# Replacements in an antibody Fv directed at NAD(P)H-quinone oxidoreductase subunit O

The target was NAD(P)H-quinone oxidoreductase subunit O from an unclassified Synechococcus. Its site combined helical residues, a strand surface and adjoining loops. All structures and outcomes were model predictions, and experiments might show different effects on binding.

Target sequence: MADAIKKGSLIRVNREAYMGSLEARASASEPPAYLLEGPGEVLALKGEFAQLRFRQPVPDIWLRSDQLEAYPGS

Starting Fv: VH: EVQLQQSGPELVRPGASMKISCKASGYDFTRYYINWVKQSHGKNLEWIGLILPLFDDTSYNQKFKGKATLTVDKSSSTAYMELLSLTSEDSAVYYCARINPFIPMRIQFDYWGQGTTLTVSS VL: QAVVTQESALTTSPGETVTLTCRSSTGAVAQIYYVNWVQEKPDHLFTGLIGGTSNRVPGVPARFSGSLIGDKAALTITGAQTEDEAIYFCALWIDQEWVFGGGTKLTVL

The two are predicted to dock like this:
């Protein structure tokens, strides 16, 4: 499933995977809604990270590829 | 303690190039964007661009493409901005500032360098 | 292109609540997730106050809060202190760039 994600893929954040991460547990808060809604476009894959650009007016961010799932209908 | 320590003030002639440094300490240098910001006339702030040291990934304000070049030396935890073909309009105070792009809840300009004054005079 | 507008100056008194605003020429800020607020004190001393619109930077006093009010972002200081006299900038992410406002000089008398 994560192996299908490549540069140009449309994604959203998998809630379960994100909420299980050290980052989410450290913040003790819900992820921003734009992450769960998507779509985010994969701009690059480097190591275990994907560089992501969302359609909402947010800066590009880097999340672990294993926290991502395909955007519905993509 | 997180610190961003910038190089000292510079006086240069038009047409020259110069490089400003920003040495980071107290945190994982590779995991934060280093942003560069220009302050003109003691007030107006303009974002120049950013670099992620982990991957040498850069993004520039269109206005500063061809003017500024951003680099890092991971072994010394130091970010650099080189300014080219200086004119009097480049006279300003320049800052580095960090943002963590790996934690969406921490997209914050939390720490800033002390500023580097550049004077370009004929 | 985009212009981010702030009040040029505001005056308050110790103990009062004051609200600084930040708006974009490109539209309402209601969908902006990462409004940032930074403070400049004399001798070019910049510190971050708020990012993610309402998330205080660790160590920032609780009297500082960020929010969205109508079509603007807002920084509210509840119970202003004399040391809060400073210039306050907002920054918005617009068209793949950070855009700073012109800054609000806050005077505390």
């Amino acid at each position: 499933m994560a192996d299908a994600i490549k540069k140009g893929s449309l994604i959203r954040v998998n809630r379960e995977a994100y909420m299980g991460s050290l980052e989410a547990r450290a913040s003790a808060s819900e992820p921003p809604a734009y992450l769960l809604e998507g779509p985010g476009e994969v701009l690059a894959l480097k190591g275990e990270f994907a560089q992501l650009r969302f359609r909402q007016p947010v800066p590009d961010i880097w999340l672990r590829s294993d926290q991502l799932e395909a955007y519905p209908g993509s | 303690e997180v610190q961003l320590q910038q190089s000292g003030p510079e006086l240069v002639r038009p047409g020259a190039s110069m490089k400003i440094s920003c040495k980071a300490s107290g945190y994982d240098f590779t995991r934060y964007y280093i942003n560069w910001v220009k302050q003109s006339h003691g007030k107006n702030l303009e974002w120049i661009g950013l670099i992620l040291p982990l991957f040498d990934d850069t993004s520039y304000n269109q206005k500063f493409k061809g003017k500024a070049t951003l680099t890092v030396d991971k072994s010394s935890s130091t970010a650099y901005m080189e300014l080219l073909s200086l004119t009097s309009e480049d006279s300003a105070v320049y800052y580095c500032a960090r943002i963590n792009p790996f934690i969406p809840m921490r997209i914050q300009f939390d720490y800033w360098g002390q500023g580097t004054t550049l004077t370009v005079s004929s | 292109q985009a212009v981010v507008t702030q009040e040029s100056a505001l005056t308050t008194s110790p103990g009062e609540t004051v609200t600084l605003t930040c708006r974009s020429s490109t539209g309402a800020v209601a969908q902006i997730y990462y409004v940032n607020w930074v403070q400049e004190k004399p001798d070019h001393l910049f510190t971050g106050l708020i990012g993610g619109t309402s998330n205080r930077v660790p160590g920032v006093p609780a009297r500082f809060s960020g929010s969205l009010i109508g079509d603007k972002a807002a920084l509210t200081i509840t119970g202003a202190q004399t040391e809060d006299e400073a210039i306050y900038f907002c920054a918005l992410w617009i068209d793949q760039e950070w855009v700073f406002g012109g800054g609000t000089k806050l005077t505390v008398l």

Numbering ran sequentially along each chain, and binder residues are labelled heavy or light. Initially, all three heavy CDRs met target W62, while the light chain covered the loop around target V58 and P59. Each variant was compared with the parent, the best design up to that point.

## Heavy F55->D/I107->A

Heavy F55 lay against target K46, F49 and W62, and heavy I107 grazed target P59 and I61. Shrinking both was expected to hurt binding greatly. No reliable pose emerged, perhaps because aspartate could not substitute for a ring on an aromatic surface.

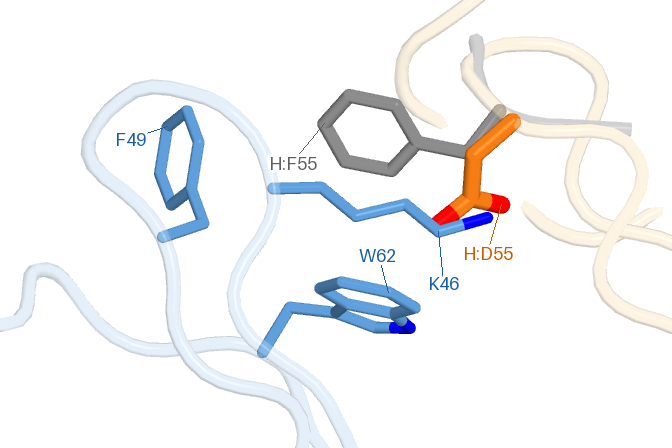
Heavy F55->D overlaid on the parent's pose near target K46, F49 and W62, with the old side chain gray, the new orange and the target blue. Only one of the repeated predictions is pictured each time, with dashes for its possible hydrogen bonds; the text follows the consensus of the predictions, so the two can differ.

## Heavy D57->L/F102->G

Heavy D57 hydrogen-bonded to target Q51 and touched W62, while heavy F102 packed against target F49 and W62. The pair was expected to hurt severely. The binder adopted a different pose, with heavy L57 on target I61 and heavy G102 skimming target Q56, possibly because an aromatic anchor was gone.

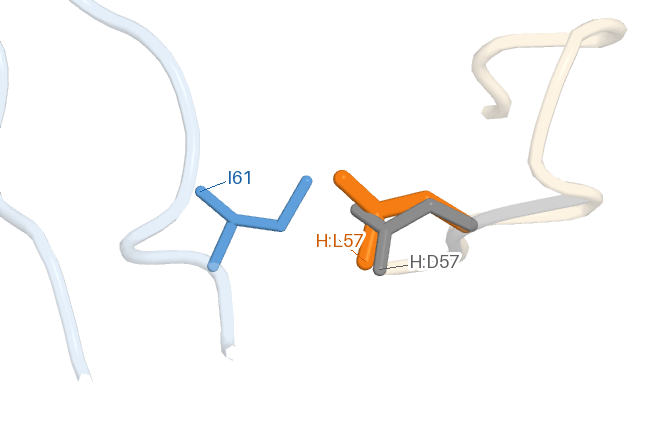
Heavy D57->L near target I61, with the parent overlaid on the new pose.

## Heavy F55->N/P104->V

Heavy F55 covered target K46, F49 and W62, and heavy P104 rested on target L35 and L63. A large penalty was expected, and the complex could not be modelled confidently. Losing either the aromatic ring or proline's backbone restraint could have been responsible.

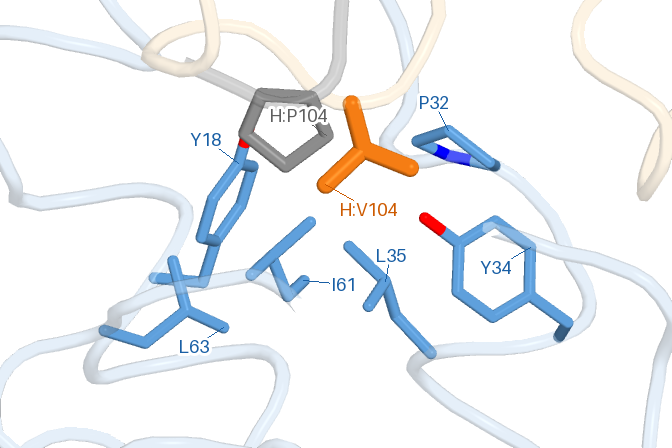
Heavy P104->V overlaid on the parent's pose among target Y18, P32, Y34, L35, I61 and L63.

## Light Y34->M/V35->A

Light Y34 hydrogen-bonded to target Y34 and packed against it, V58 and P59; light V35 had no steady target contact. These replacements were expected to help, and the variant became the parent. Light M34 kept target V58 and P59 but lacked the hydrogen bond. Flexible methionine may have suited this nonpolar loop, although light A35 could have contributed indirectly.

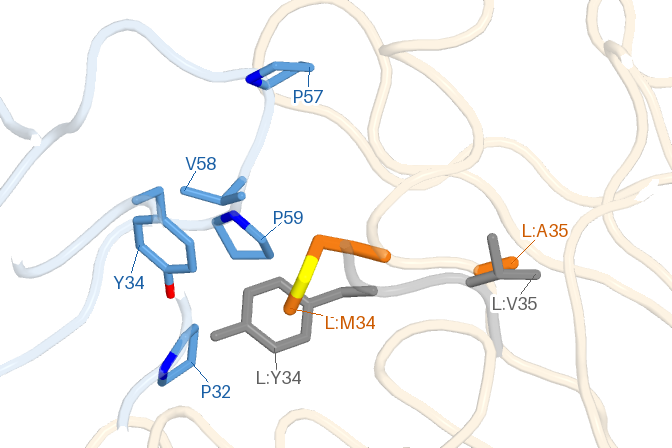
Light Y34->M/V35->A near target P32, Y34, P57, V58 and P59.

## Heavy L52->R/F102->G

Both original residues touched target W62, and heavy F102 also met target F49. Replacing them was expected to hurt badly. The pose became uncertain, plausibly because a charged side chain and a glycine left the aromatic patch poorly covered.

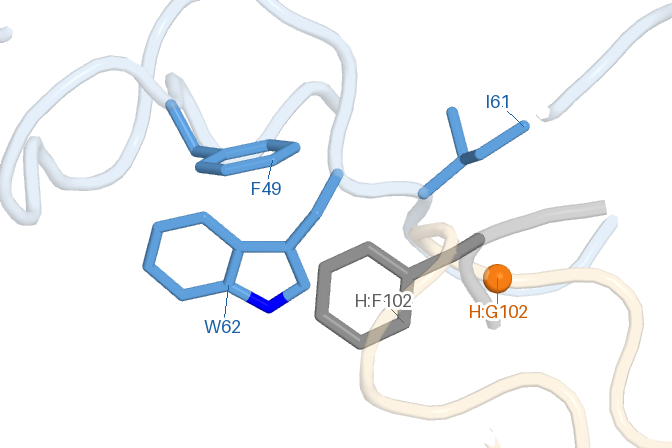
Heavy F102->G near target F49, I61 and W62.

## Heavy I103->T/R106->K

Heavy I103 and R106 brushed target A26 and S27, with the isoleucine also reaching target E23. Little change in binding was expected, so the parent stayed. Heavy T103 only grazed target E23 and heavy K106 made no steady contact, suggesting that the lost contacts had contributed little.

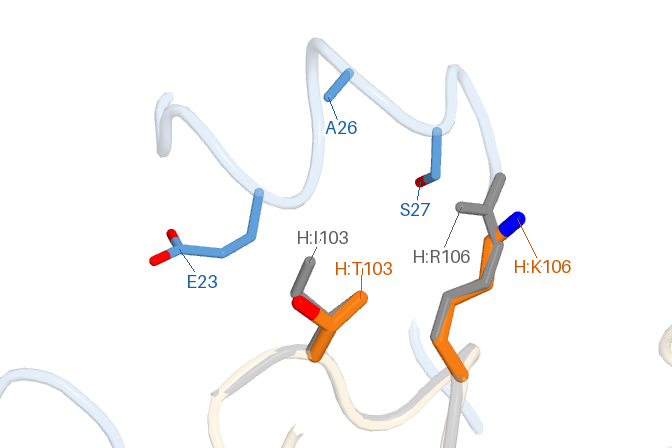
Heavy I103->T/R106->K beside target E23, A26 and S27.

## Heavy L52->F/I103->V

Heavy L52 sat on target W62, and heavy I103 lightly touched target E23, A26 and S27. This combination was expected to hurt. Heavy F52 still met target W62, now joined in packing by heavy Y33, and heavy V103 skimmed target E23. Heavy P104 lost target P32, so the bulkier phenylalanine may have shifted the neighboring loop.

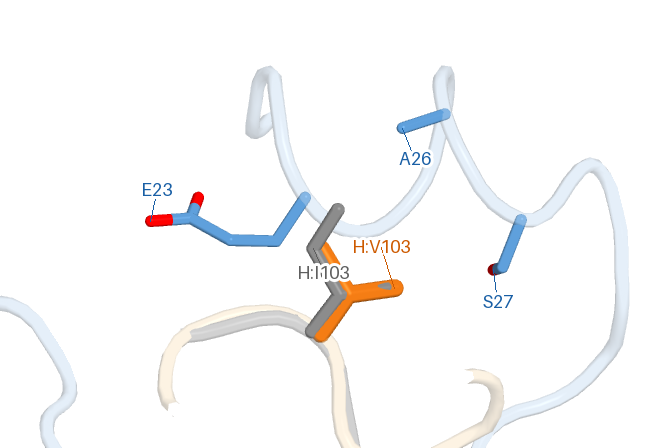
Heavy I103->V beside target E23, A26 and S27.

## Light W93->L/Q96->D

Light W93 covered target P57, V58 and P59 and hydrogen-bonded to the V58 backbone; light Q96 leaned on target R53. The variant was expected to hurt binding substantially. Light L93 kept the packing but could not supply the indole's hydrogen bond. Light D96 formed a salt bridge with target R53, but nearby target D60 may have repelled it.

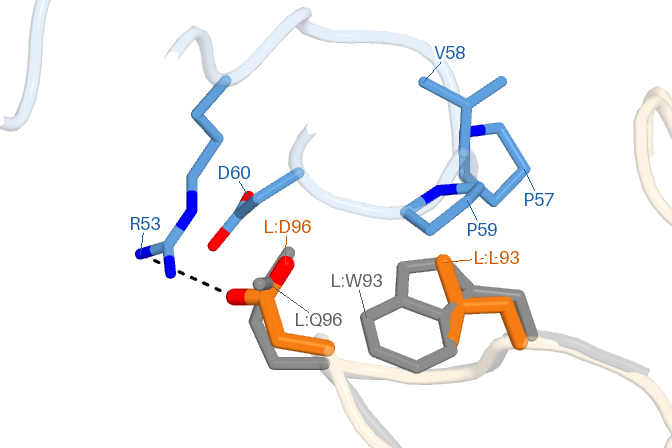
Light W93->L/Q96->D with target R53, P57, V58, P59 and D60.

## Heavy F102->K/light Q96->E

Heavy F102 contacted target F49 and W62, and light Q96 contacted target R53. Introducing charges at both was expected to hurt considerably. No dependable complex was obtained; lysine was probably a poor partner for the aromatic patch, though the glutamate may also have mattered.

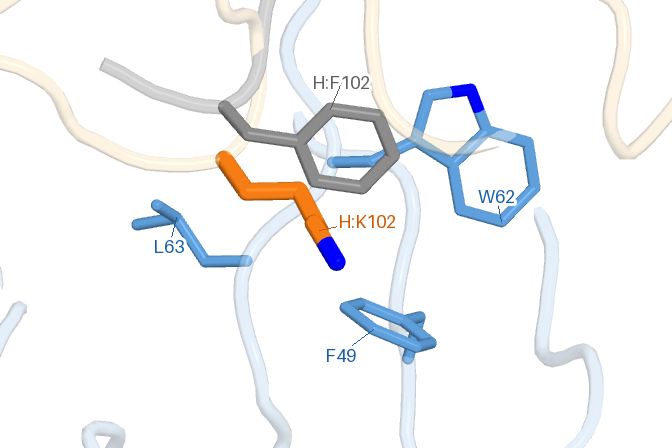
Heavy F102->K near target F49, W62 and L63.

## Heavy D57->W/M105->A

Heavy D57 hydrogen-bonded to target Q51 beside W62, while heavy M105 lay across target S27 and P32. The expected effect was neutral, and neither replacement was kept. Heavy W57 packed on target Q51 and W62, perhaps offsetting the lost bond, while heavy A105 barely reached target S27, S29 and P32.

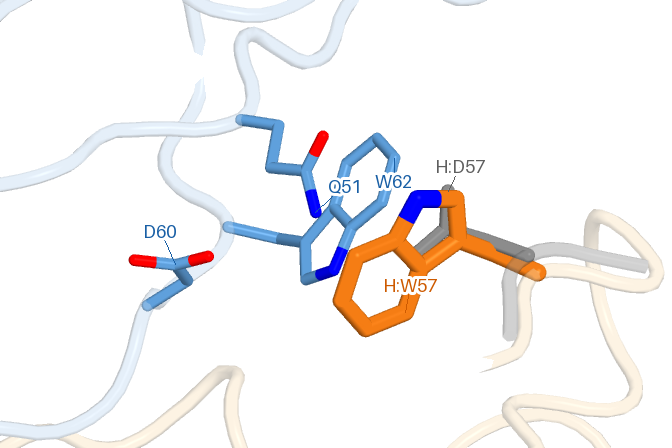
Heavy D57->W near target Q51, D60 and W62.

## Heavy M105->T/light I32->L

Heavy M105 packed against target S27 and P32, whereas light I32 had no consistent target contact. Together the replacements were expected to help, and both entered the parent. Heavy T105 retained target P32 and hydrogen-bonded to target S27 and S29. Light L32 stayed off the target, and light Y33 lost target V58. Pairing a small hydroxyl side chain with serines was the likeliest benefit, although it was not tested alone.

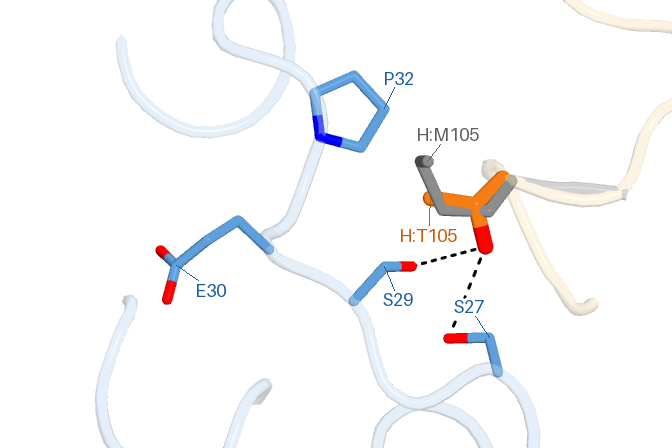
Heavy M105->T with target S27, S29, E30 and P32.

## Heavy F55->L/T105->Y

Heavy F55 spanned target K46, F49 and W62; heavy T105 bonded to target S27 and S29 and touched P32. This variant was expected to hurt greatly. Heavy L55 gained a backbone hydrogen bond to target K46 but lost F49, and heavy Y105 merely packed against the serines. Hydrogen bonds from heavy Y33 to target D60 and heavy R106 to target A26 also vanished, suggesting a wider disturbance.

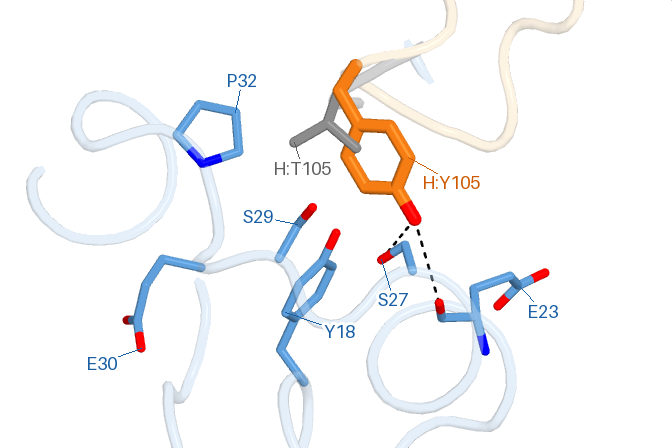
Heavy T105->Y among target Y18, E23, S27, S29, E30 and P32.

## Heavy R106->L/light M34->N

In this parent, heavy R106 hydrogen-bonded to the target A26 backbone, and light M34 touched target Y34, V58 and P59. Binding was expected to stay about the same, and the parent was retained. Heavy L106 lost contact, and heavy T105 lost its bond to target S29. Light N34 bonded to the target P57 backbone and light Y33 gained target P32 and Y34, possibly compensating.

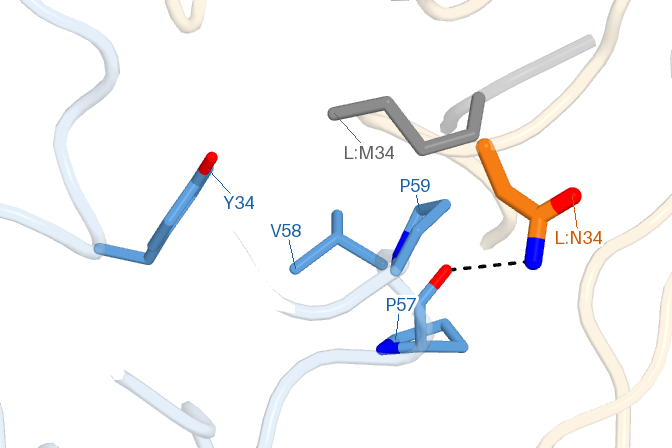
Light M34->N near target Y34, P57, V58 and P59.

## Heavy F102->Y/light A30->T

Heavy F102 packed against target F49 and W62, and light A30 against target P57. Although chemically modest, the replacements were expected to hurt severely. No trustworthy pose remained to explain this, but either added hydroxyl might have been hard to accommodate.

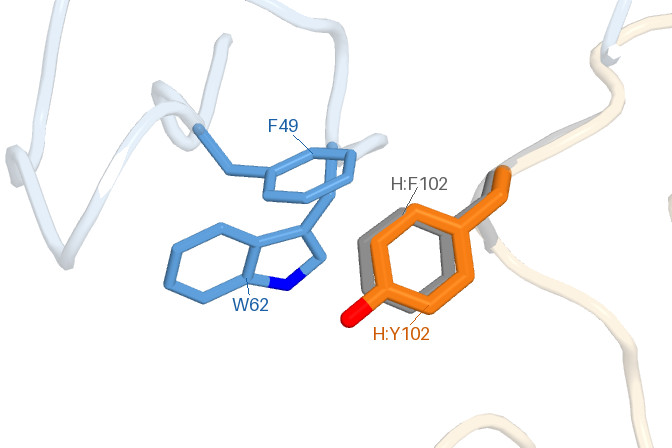
Heavy F102->Y beside target F49 and W62.

## Heavy I107->N/light Q96->R

Heavy I107 rested on target P59, and light Q96 on target R53. The pair was expected to hurt. Heavy N107 only brushed target P59 and I61. Light R96 formed a salt bridge with target D60 but approached target R53, so repulsion and looser packing may have outweighed that gain.

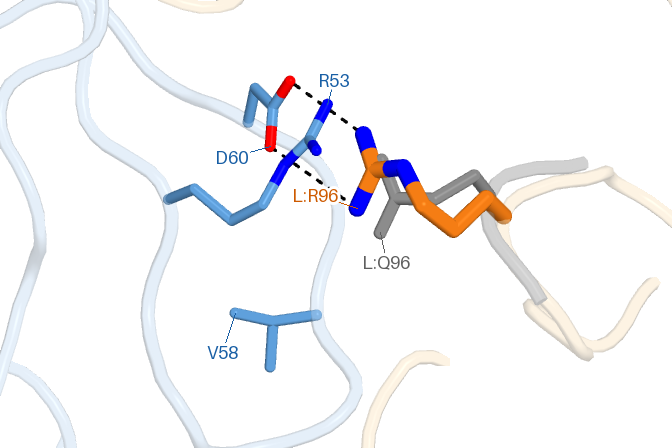
Light Q96->R near target R53, V58 and D60.

## Heavy L52->I/F102->Y

Heavy L52 and F102 both packed on target W62, the latter also on F49. A steep loss of binding was expected. Heavy Y102 kept both contacts, but heavy I52 barely met target Q51 and W62, heavy D57 lost both those residues, and heavy T105 lost its bond to target S29. Isoleucine's branching or the extra hydroxyl may have disturbed the fit.

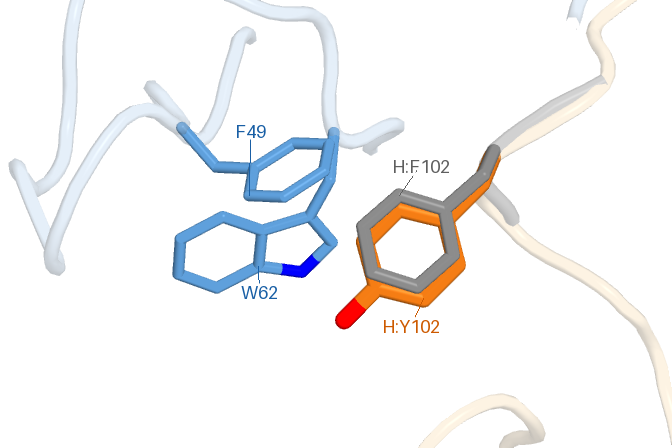
Heavy F102->Y with target F49 and W62.

## Heavy F55->L/light Q96->E

Heavy F55 lay over target K46, F49 and W62, and light Q96 touched target R53. These replacements were expected to hurt heavily. Light E96 formed a salt bridge with target R53, and light Y33 gained target Y34 and V58. However, heavy L55 again missed target F49 and heavy I107 lost target P59, suggesting that the new contacts could not replace this packing.

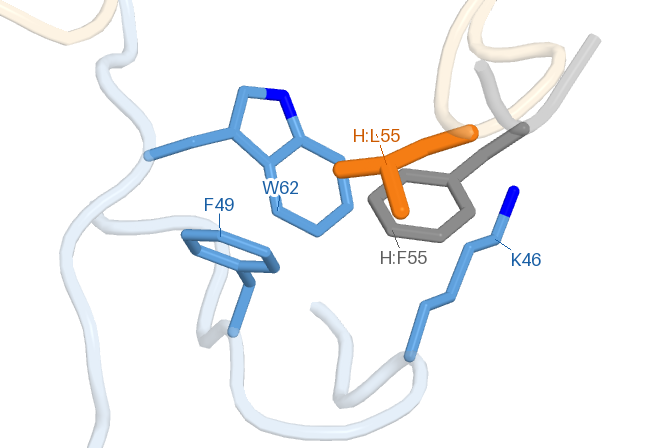
Heavy F55->L with target K46, F49 and W62.

## Final design and target preferences

The best design carried heavy M105->T and light I32->L/Y34->M/V35->A. It had a confidently modelled interface and was expected to bind better than the starting Fv.

Final Fv: VH: EVQLQQSGPELVRPGASMKISCKASGYDFTRYYINWVKQSHGKNLEWIGLILPLFDDTSYNQKFKGKATLTVDKSSSTAYMELLSLTSEDSAVYYCARINPFIPTRIQFDYWGQGTTLTVSS VL: QAVVTQESALTTSPGETVTLTCRSSTGAVAQLYMANWVQEKPDHLFTGLIGGTSNRVPGVPARFSGSLIGDKAALTITGAQTEDEAIYFCALWIDQEWVFGGGTKLTVL

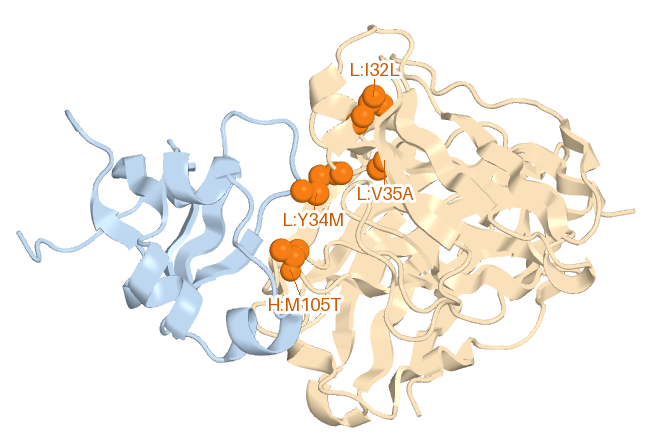
The final complex, with the target pale blue, the binder pale orange and side chains differing from the start shown as orange spheres.

The predictions favored phenylalanines at heavy 55 and 102 over target F49 and W62, supported by heavy L52, with heavy Y33 and P101 hydrogen-bonding to target W62. Every variant altering either phenylalanine fared much worse, even with tyrosine at heavy 102, although each carried a second replacement.

They also favored heavy P104 against the target's nonpolar residues and a small hydroxyl side chain at heavy 105 beside target S27 and S29. The target P57–P59 loop appeared best served by light W93, with its backbone hydrogen bond, and nonpolar packing from light W98, light M34 and heavy I107, though asparagine at light 34 was tolerated. Heavy 57, 103 and 106 each accepted some change.

The predictions argued against shrinking or charging the aromatic anchors, adding bulk at heavy 52 or 105, and charging light 96, where neutral glutamine sat near the opposite charges of target R53 and D60.